The target is a bacterial DUF2795 domain-containing protein, possibly a single domain of it. Its site combines a proline-rich N-terminal loop with helical surfaces bearing both hydrophobic and acidic side chains. The binder is a nanobody, and each chain is numbered sequentially rather than by an antibody scheme. All structures and binding outcomes here are computed, not measured.

Target sequence: MPEFYPPEPESDKKYPFGTKAILSVFKETKFPITRQEILQNYGNKEVEYKTGETMKVSEIFGDTKVDKFNSPDDLVQVFHEKLSQQ

Starting binder, the first running best: QVQLQESGGGLVQPGGSLTLSCAASGYTISNYSRGWFRQAPGKENEGVAAISHSGSIITYADSVKGRFTISRDNAKDTVYLRMNSLKPEDTAIYYCASWSWDLEDLSLYAYWGQGTQVTVSS

Backbone model:
């Protein structure tokens, strides 16, 4: 079942394990950034997406149809879509 | 401060259509993602659709894929949800939301509308 994790206003926010980890990788990033720049500059970085398991950034962004990322939210959305495929 | 105003809800027969609108005011939301959530009586809030600022990244709940379409008009700071082929199980209060992740503190910032009722019944 695909996961769809925007915030909820009056409850504990729920987002997939690893959401803050992916954002940490890109902490110094300036937006916009292209998929090619992500792969070139961050591709070998690893993100723990569940306890004891990692994915490389290249695995997360390598096959997405999204070519340009205008904000951190765009990174999070693609990451969440990738998780729904696992 | 930031305000989101939904409109377009109402009563419709099964198989019918509605378009919801969500206008934002009180700030420029150039980097915010927008989306729709719904809550039916006795059920938890669920995500329906989300759209990135540029419109290039769109996500739907499986239960609405092929029937609902999200879009945005950034010149009007408005997001839309076109709902076709409505079913009784689509009955809910629909909420508009706007959100952004901040990389400096790794925090999620979000704003919510008041909700608009959609009722699908014969």

## Variant 1: p.Trp101Tyr

Binder Trp101, in CDR3, packs against target Tyr15, Thr19, Leu23, Asp73 and Val76, and its backbone hydrogen-bonds to Asp73. With p.Trp101Tyr in place, the binder is predicted to underperform the running best by a wide margin. No reliable pose emerges; tyrosine probably cannot fill the largely hydrophobic space that the broader indole covers.

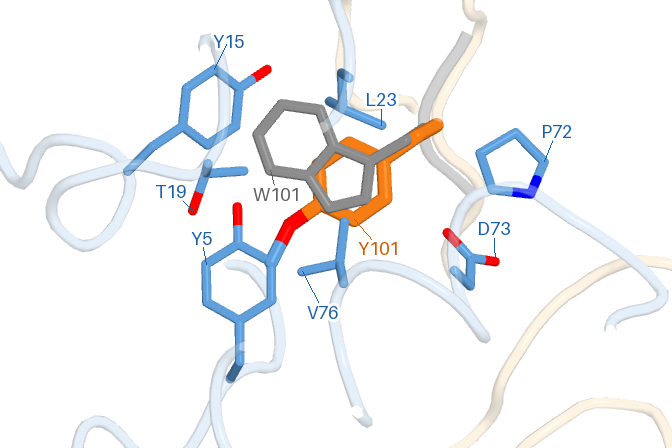
The p.Trp101Tyr mutation near target Tyr15, Leu23 and Val76, with the old side chain gray, the new one orange and target residues blue. Only one of the repeated predictions is pictured each time, with dashes for its possible hydrogen bonds; some don't hold up in repeat predictions, and the text doesn't count them.

## Variant 2: p.Ile57His/p.Leu103Glu/p.Glu104Asp

Binder Ile57 (CDR2) rests on target Val66, Asp74 and Gln77. In CDR3, Leu103 meets target Leu23, Lys27, Phe31 and Pro72, while Glu104 grazes Lys27. With these mutations, the modelled grip is far worse, and docking is uncertain. Making two hydrophobic contact residues polar is a likely cause, although the effects cannot be separated.

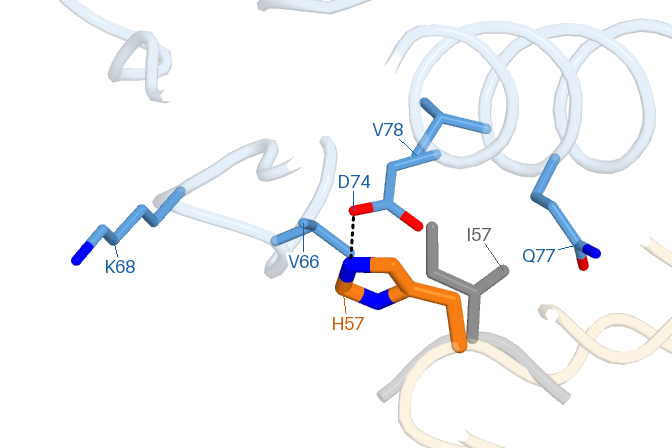
The p.Ile57His mutation near target Val66, Asp74 and Gln77.

## Variant 3: p.Ser52Ala

Binder Ser52 (CDR2) lightly touches target Asp74 and Gln77. Predicted binding by p.Ser52Ala resembles that of the running best, which is retained. Ala52 still brushes Asp74, suggesting that the hydroxyl is dispensable. Elsewhere, CDR3 loses packing on target Pro7, while the binder gains contacts with Pro2, Tyr5 and Asp73.

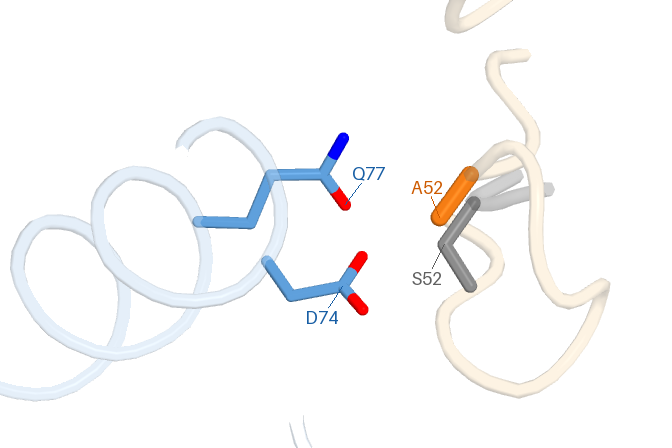
The p.Ser52Ala mutation near target Asp74 and Gln77.

## Variant 4: p.Leu108Val

Binder Leu108 (CDR3) lies against target Pro7. With p.Leu108Val in place, the binder is expected to underperform the running best. The model cannot place it reliably. Valine is shorter and branches nearer the backbone, and either difference might disturb the fit.

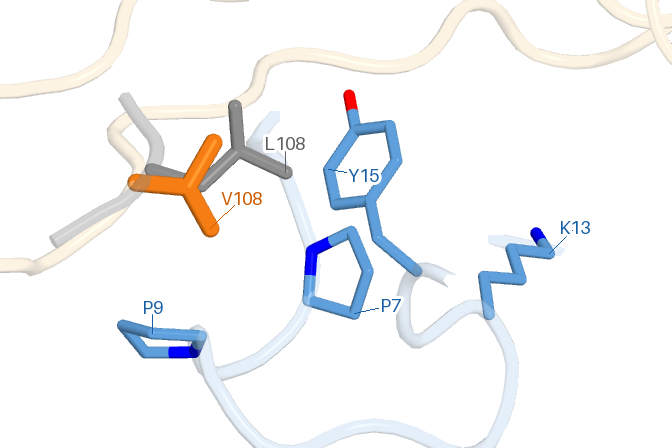
The p.Leu108Val mutation near target Pro7, Lys13 and Tyr15.

## Variant 5: p.Leu108Ile

This mutation gives the same neighbor of target Pro7 an isomeric side chain. With p.Leu108Ile, the binder is predicted to grip the target worse, again without a dependable pose. Because size and hydrophobicity are preserved, leucine's shape or backbone preference probably matters.

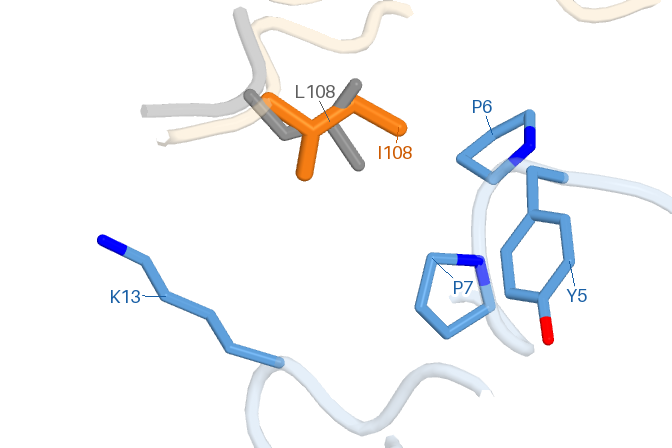
The p.Leu108Ile mutation near target Pro6, Pro7 and Lys13.

## Variant 6: p.Ser56Met/p.Thr59Ile/p.Leu108Glu

In CDR2, binder Ser56 has no stable contact, whereas Thr59 touches target Phe4 and hydrogen-bonds to Gln77. Binder Leu108 contacts target Pro7. Computed binding by this variant trails far behind that of the running best, and its placement is unresolved. Losing the threonine hydroxyl and charging position 108 could both contribute.

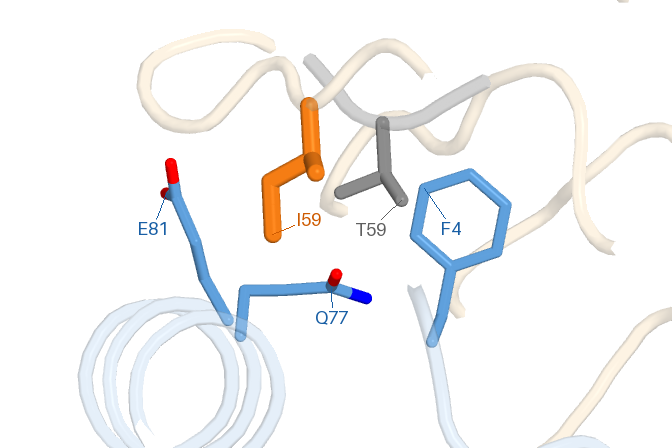
The p.Thr59Ile mutation near target Phe4, Gln77 and Glu81.

## Variant 7: p.Ser33Leu

Binder Ser33 (CDR1) just reaches target Asp73. With p.Ser33Leu in place, the model has the binder underperforming the running best. It finds no convincing pose, perhaps because a bulky nonpolar side chain crowds the target's carboxylate.

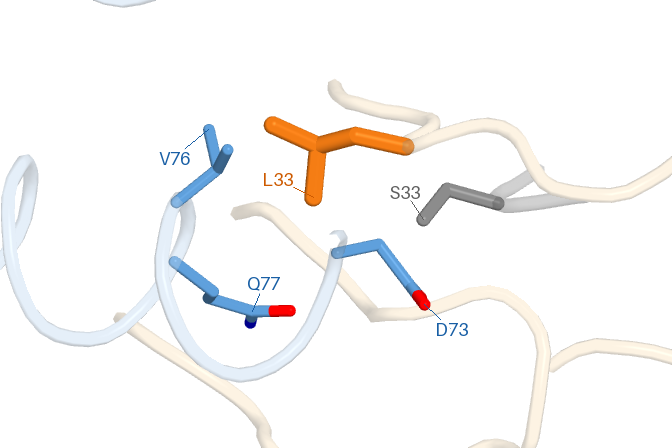
The p.Ser33Leu mutation near target Asp73, Val76 and Gln77.

## Variant 8: p.Ser107Tyr

Binder Ser107 (CDR3) makes no lasting target contact. With p.Ser107Tyr, the predicted grip is better, and this variant becomes the running best. Tyr107 packs against target Lys13 and hydrogen-bonds to it, while binder Trp99 leaves target Pro7. The aromatic ring may help by reaching the lysine or by steadying CDR3.

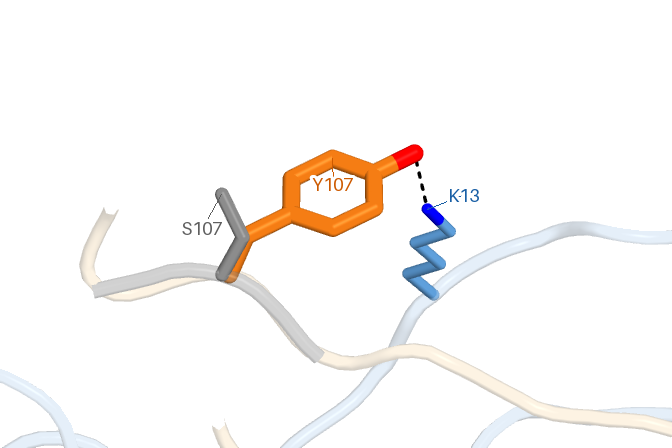
The p.Ser107Tyr mutation beside target Lys13.

## Variant 9: p.Ser56Asp

Binder Ser56 (CDR2) still lacks a consistent partner. Predicted binding by p.Ser56Asp surpasses that of the running best, and the mutation is carried forward with Tyr107. Asp56 only grazes target Asn70. A carboxylate could suit that amide, but so faint a contact does not fully explain the gain.

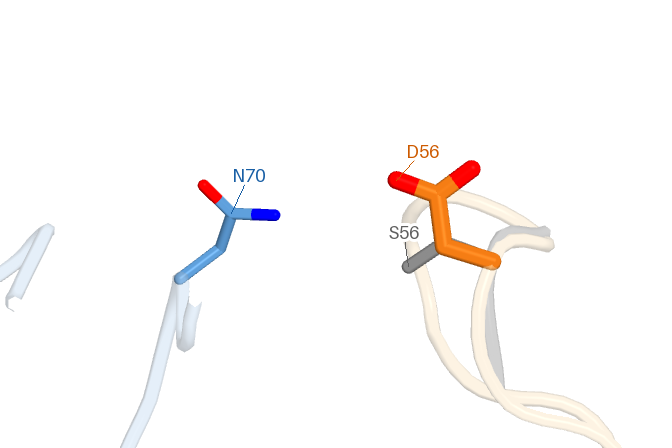
The p.Ser56Asp mutation beside target Asn70.

## Variant 10: p.Ile57Asp

Binder Ile57 now packs against target Val66, Asp74, Gln77 and Val78, with a backbone hydrogen bond to Gln77. With p.Ile57Asp in place, the binder is predicted to fall far short of the running best. No trustworthy pose results. Aspartate probably sacrifices packing on the valines while bringing negative charge close to Asp74.

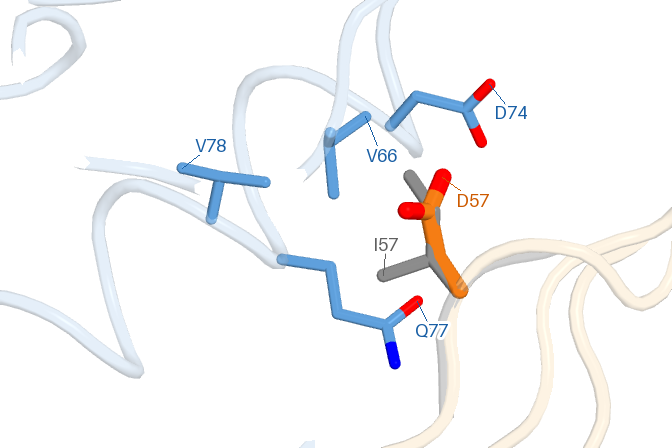
The p.Ile57Asp variant laid onto the earlier design's pose, near target Val66, Asp74, Gln77 and Val78.

## Variant 11: p.Leu106Thr

Binder Leu106 (CDR3) leans on target Leu23 and hydrogen-bonds through its backbone to Lys20. With p.Leu106Thr, the computed grip is much worse, and the binder's position is uncertain. Shorter and more polar, threonine probably covers Leu23 poorly.

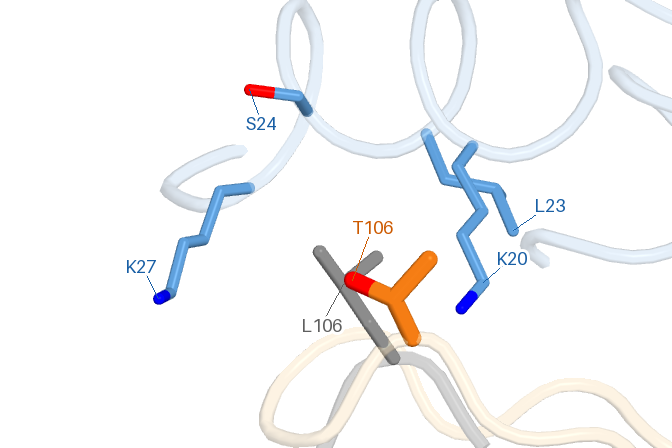
The p.Leu106Thr mutation near target Lys20 and Leu23.

## Variant 12: p.Ser33Thr/p.Arg34Gln/p.Ser54Gln

In CDR1, binder Ser33 brushes target Asp73, and Arg34 has no regular contact. Binder Ser54 (CDR2) grazes target Asn70. Modelled binding by this variant surpasses that of the running best, so all three mutations are kept.

Gln54 packs against target Asn70 and hydrogen-bonds to it, Thr33 lightly touches Asp73 and Gln77, and Gln34 finds no steady partner. Binder Asp56 also bonds to Asn70, and His53 packs on and bonds to Asp73 as Trp101 loses its packing there. This richer polar network may explain the gain, but no single mutation can be credited.

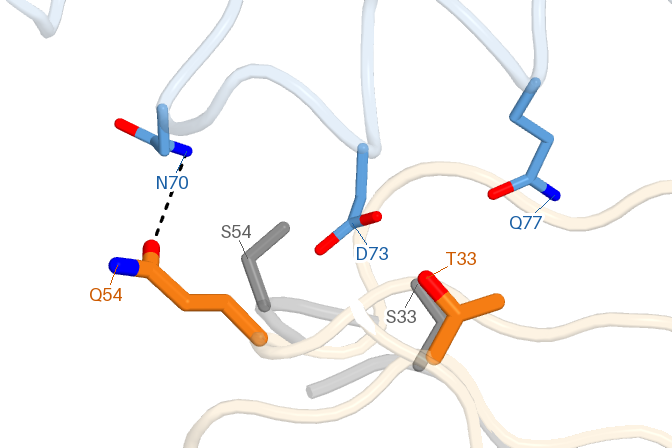
The p.Ser54Gln and p.Ser33Thr mutations near target Asn70, Asp73 and Gln77.

## Variant 13: p.Thr33Asp/p.Ser100Asp/p.Leu108Ser

Binder Thr33 skims target Asp73 and Gln77, Ser100 (CDR3) hydrogen-bonds to Asp73, and the Leu108 backbone bonds to target Lys13. With these mutations in place, the binder is expected to underperform the running best severely. The complex is poorly defined. Two new carboxylates may repel Asp73, although losing Leu108 could also contribute.

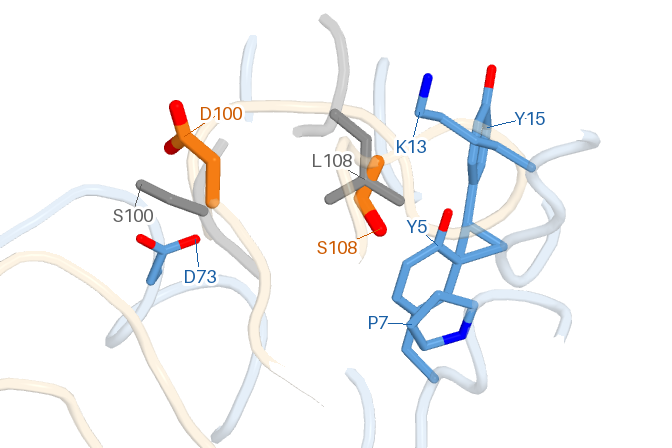
The p.Leu108Ser and p.Ser100Asp mutations, with the variant laid onto the earlier design's pose, near target Pro7, Lys13 and Asp73.

## Variant 14: p.Leu108Pro

Binder Leu108 engages target Lys13 through a backbone hydrogen bond. With p.Leu108Pro, the binder is predicted to grip the target worse. Pro108 instead packs on target Tyr15, while binder Phe37 loses target Tyr5 and Asp56 loses its bond to Asn70. Like valine and isoleucine, proline restricts the backbone, which may distort this stretch of CDR3.

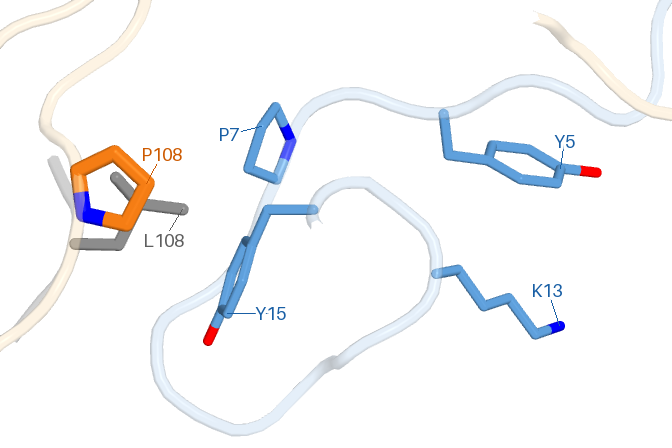
The p.Leu108Pro mutation near target Pro7, Lys13 and Tyr15.

## Variant 15: p.Tyr107Trp

Binder Tyr107 packs against and hydrogen-bonds to target Lys13. Computed binding by p.Tyr107Trp resembles that of the running best, which keeps tyrosine. Trp107 has no persistent target contact, and binder Asp56 loses its bond to target Asn70. The side-chain contact with Lys13 therefore seems inessential; either aromatic residue may instead support the loop.

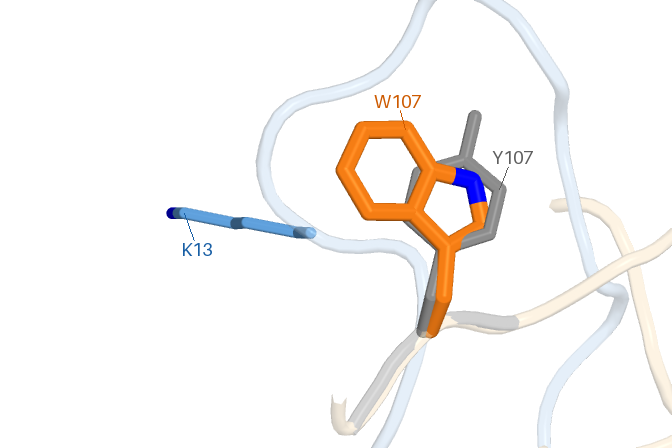
The p.Tyr107Trp mutation beside target Lys13.

## Variant 16: p.Ile58Val

Binder Ile58 (CDR2) makes marginal contact with target Gln77. With p.Ile58Val in place, the binder is predicted to match the running best, so isoleucine stays. Val58 keeps that light contact, although binder Phe37 loses target Tyr5. The missing carbon seems to contribute little.

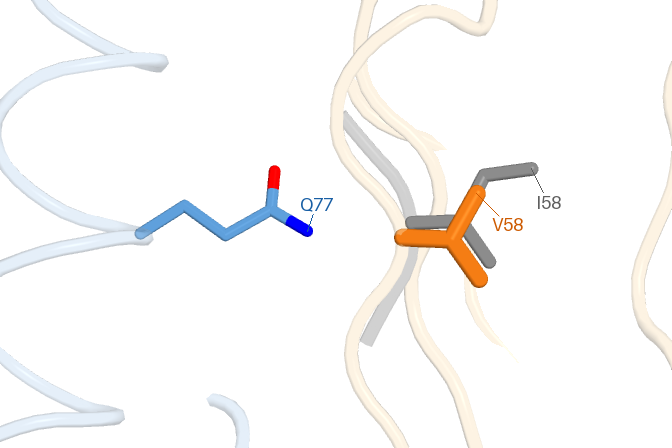
The p.Ile58Val mutation beside target Gln77.

## The final design

The overall best is variant 12, carrying p.Ser33Thr/p.Arg34Gln/p.Ser54Gln/p.Ser56Asp/p.Ser107Tyr relative to the start. It is predicted to bind far better than the starting design, with a confidently modelled interface.

Final sequence: QVQLQESGGGLVQPGGSLTLSCAASGYTISNYTQGWFRQAPGKENEGVAAISHQGDIITYADSVKGRFTISRDNAKDTVYLRMNSLKPEDTAIYYCASWSWDLEDLYLYAYWGQGTQVTVSS

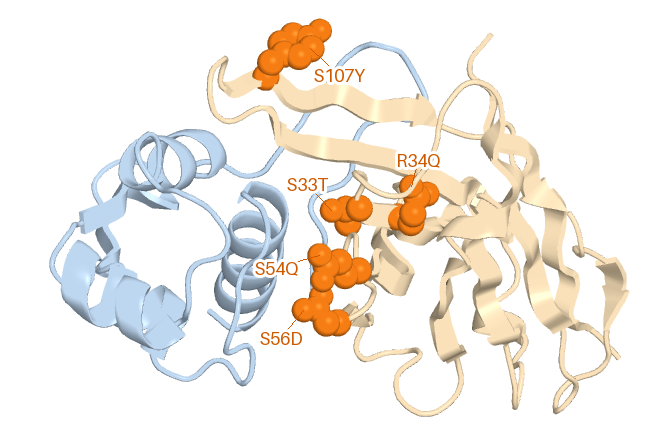
The final complex, with the target pale blue, the binder pale orange and side chains that differ from the start as orange spheres.

## What the target wants

The predictions favor large hydrophobic side chains over the surface around target Leu23, supplied by binder Trp101, Leu103 and Leu106, and binder Ile57 against target Val66. They prefer leucine at binder position 108 even to close relatives, and an aromatic residue to serine at 107. Binder framework residues Phe37 and Trp112 cover the target's N-terminal loop, although neither is tested by mutation.

Around these anchors, the predictions favor polar partners: binder Gln54 and Asp56 for target Asn70, His53 and Ser100 for Asp73, Thr59 for Gln77, and a small hydroxyl residue at binder position 33. Among these, only Asp56 shows a benefit in isolation. Binder positions 52 and 58 tolerate slight trimming.

The predictions disfavor shrinking the hydrophobic anchors or making them polar, placing leucine at 33, and restricting the backbone at 108. Acidic residues facing target Asp73 or Asp74 also look risky, but placement matters: aspartate is favored at binder position 56 despite lying near Asp74, and strongly disfavored at 57, where it replaces hydrophobic packing.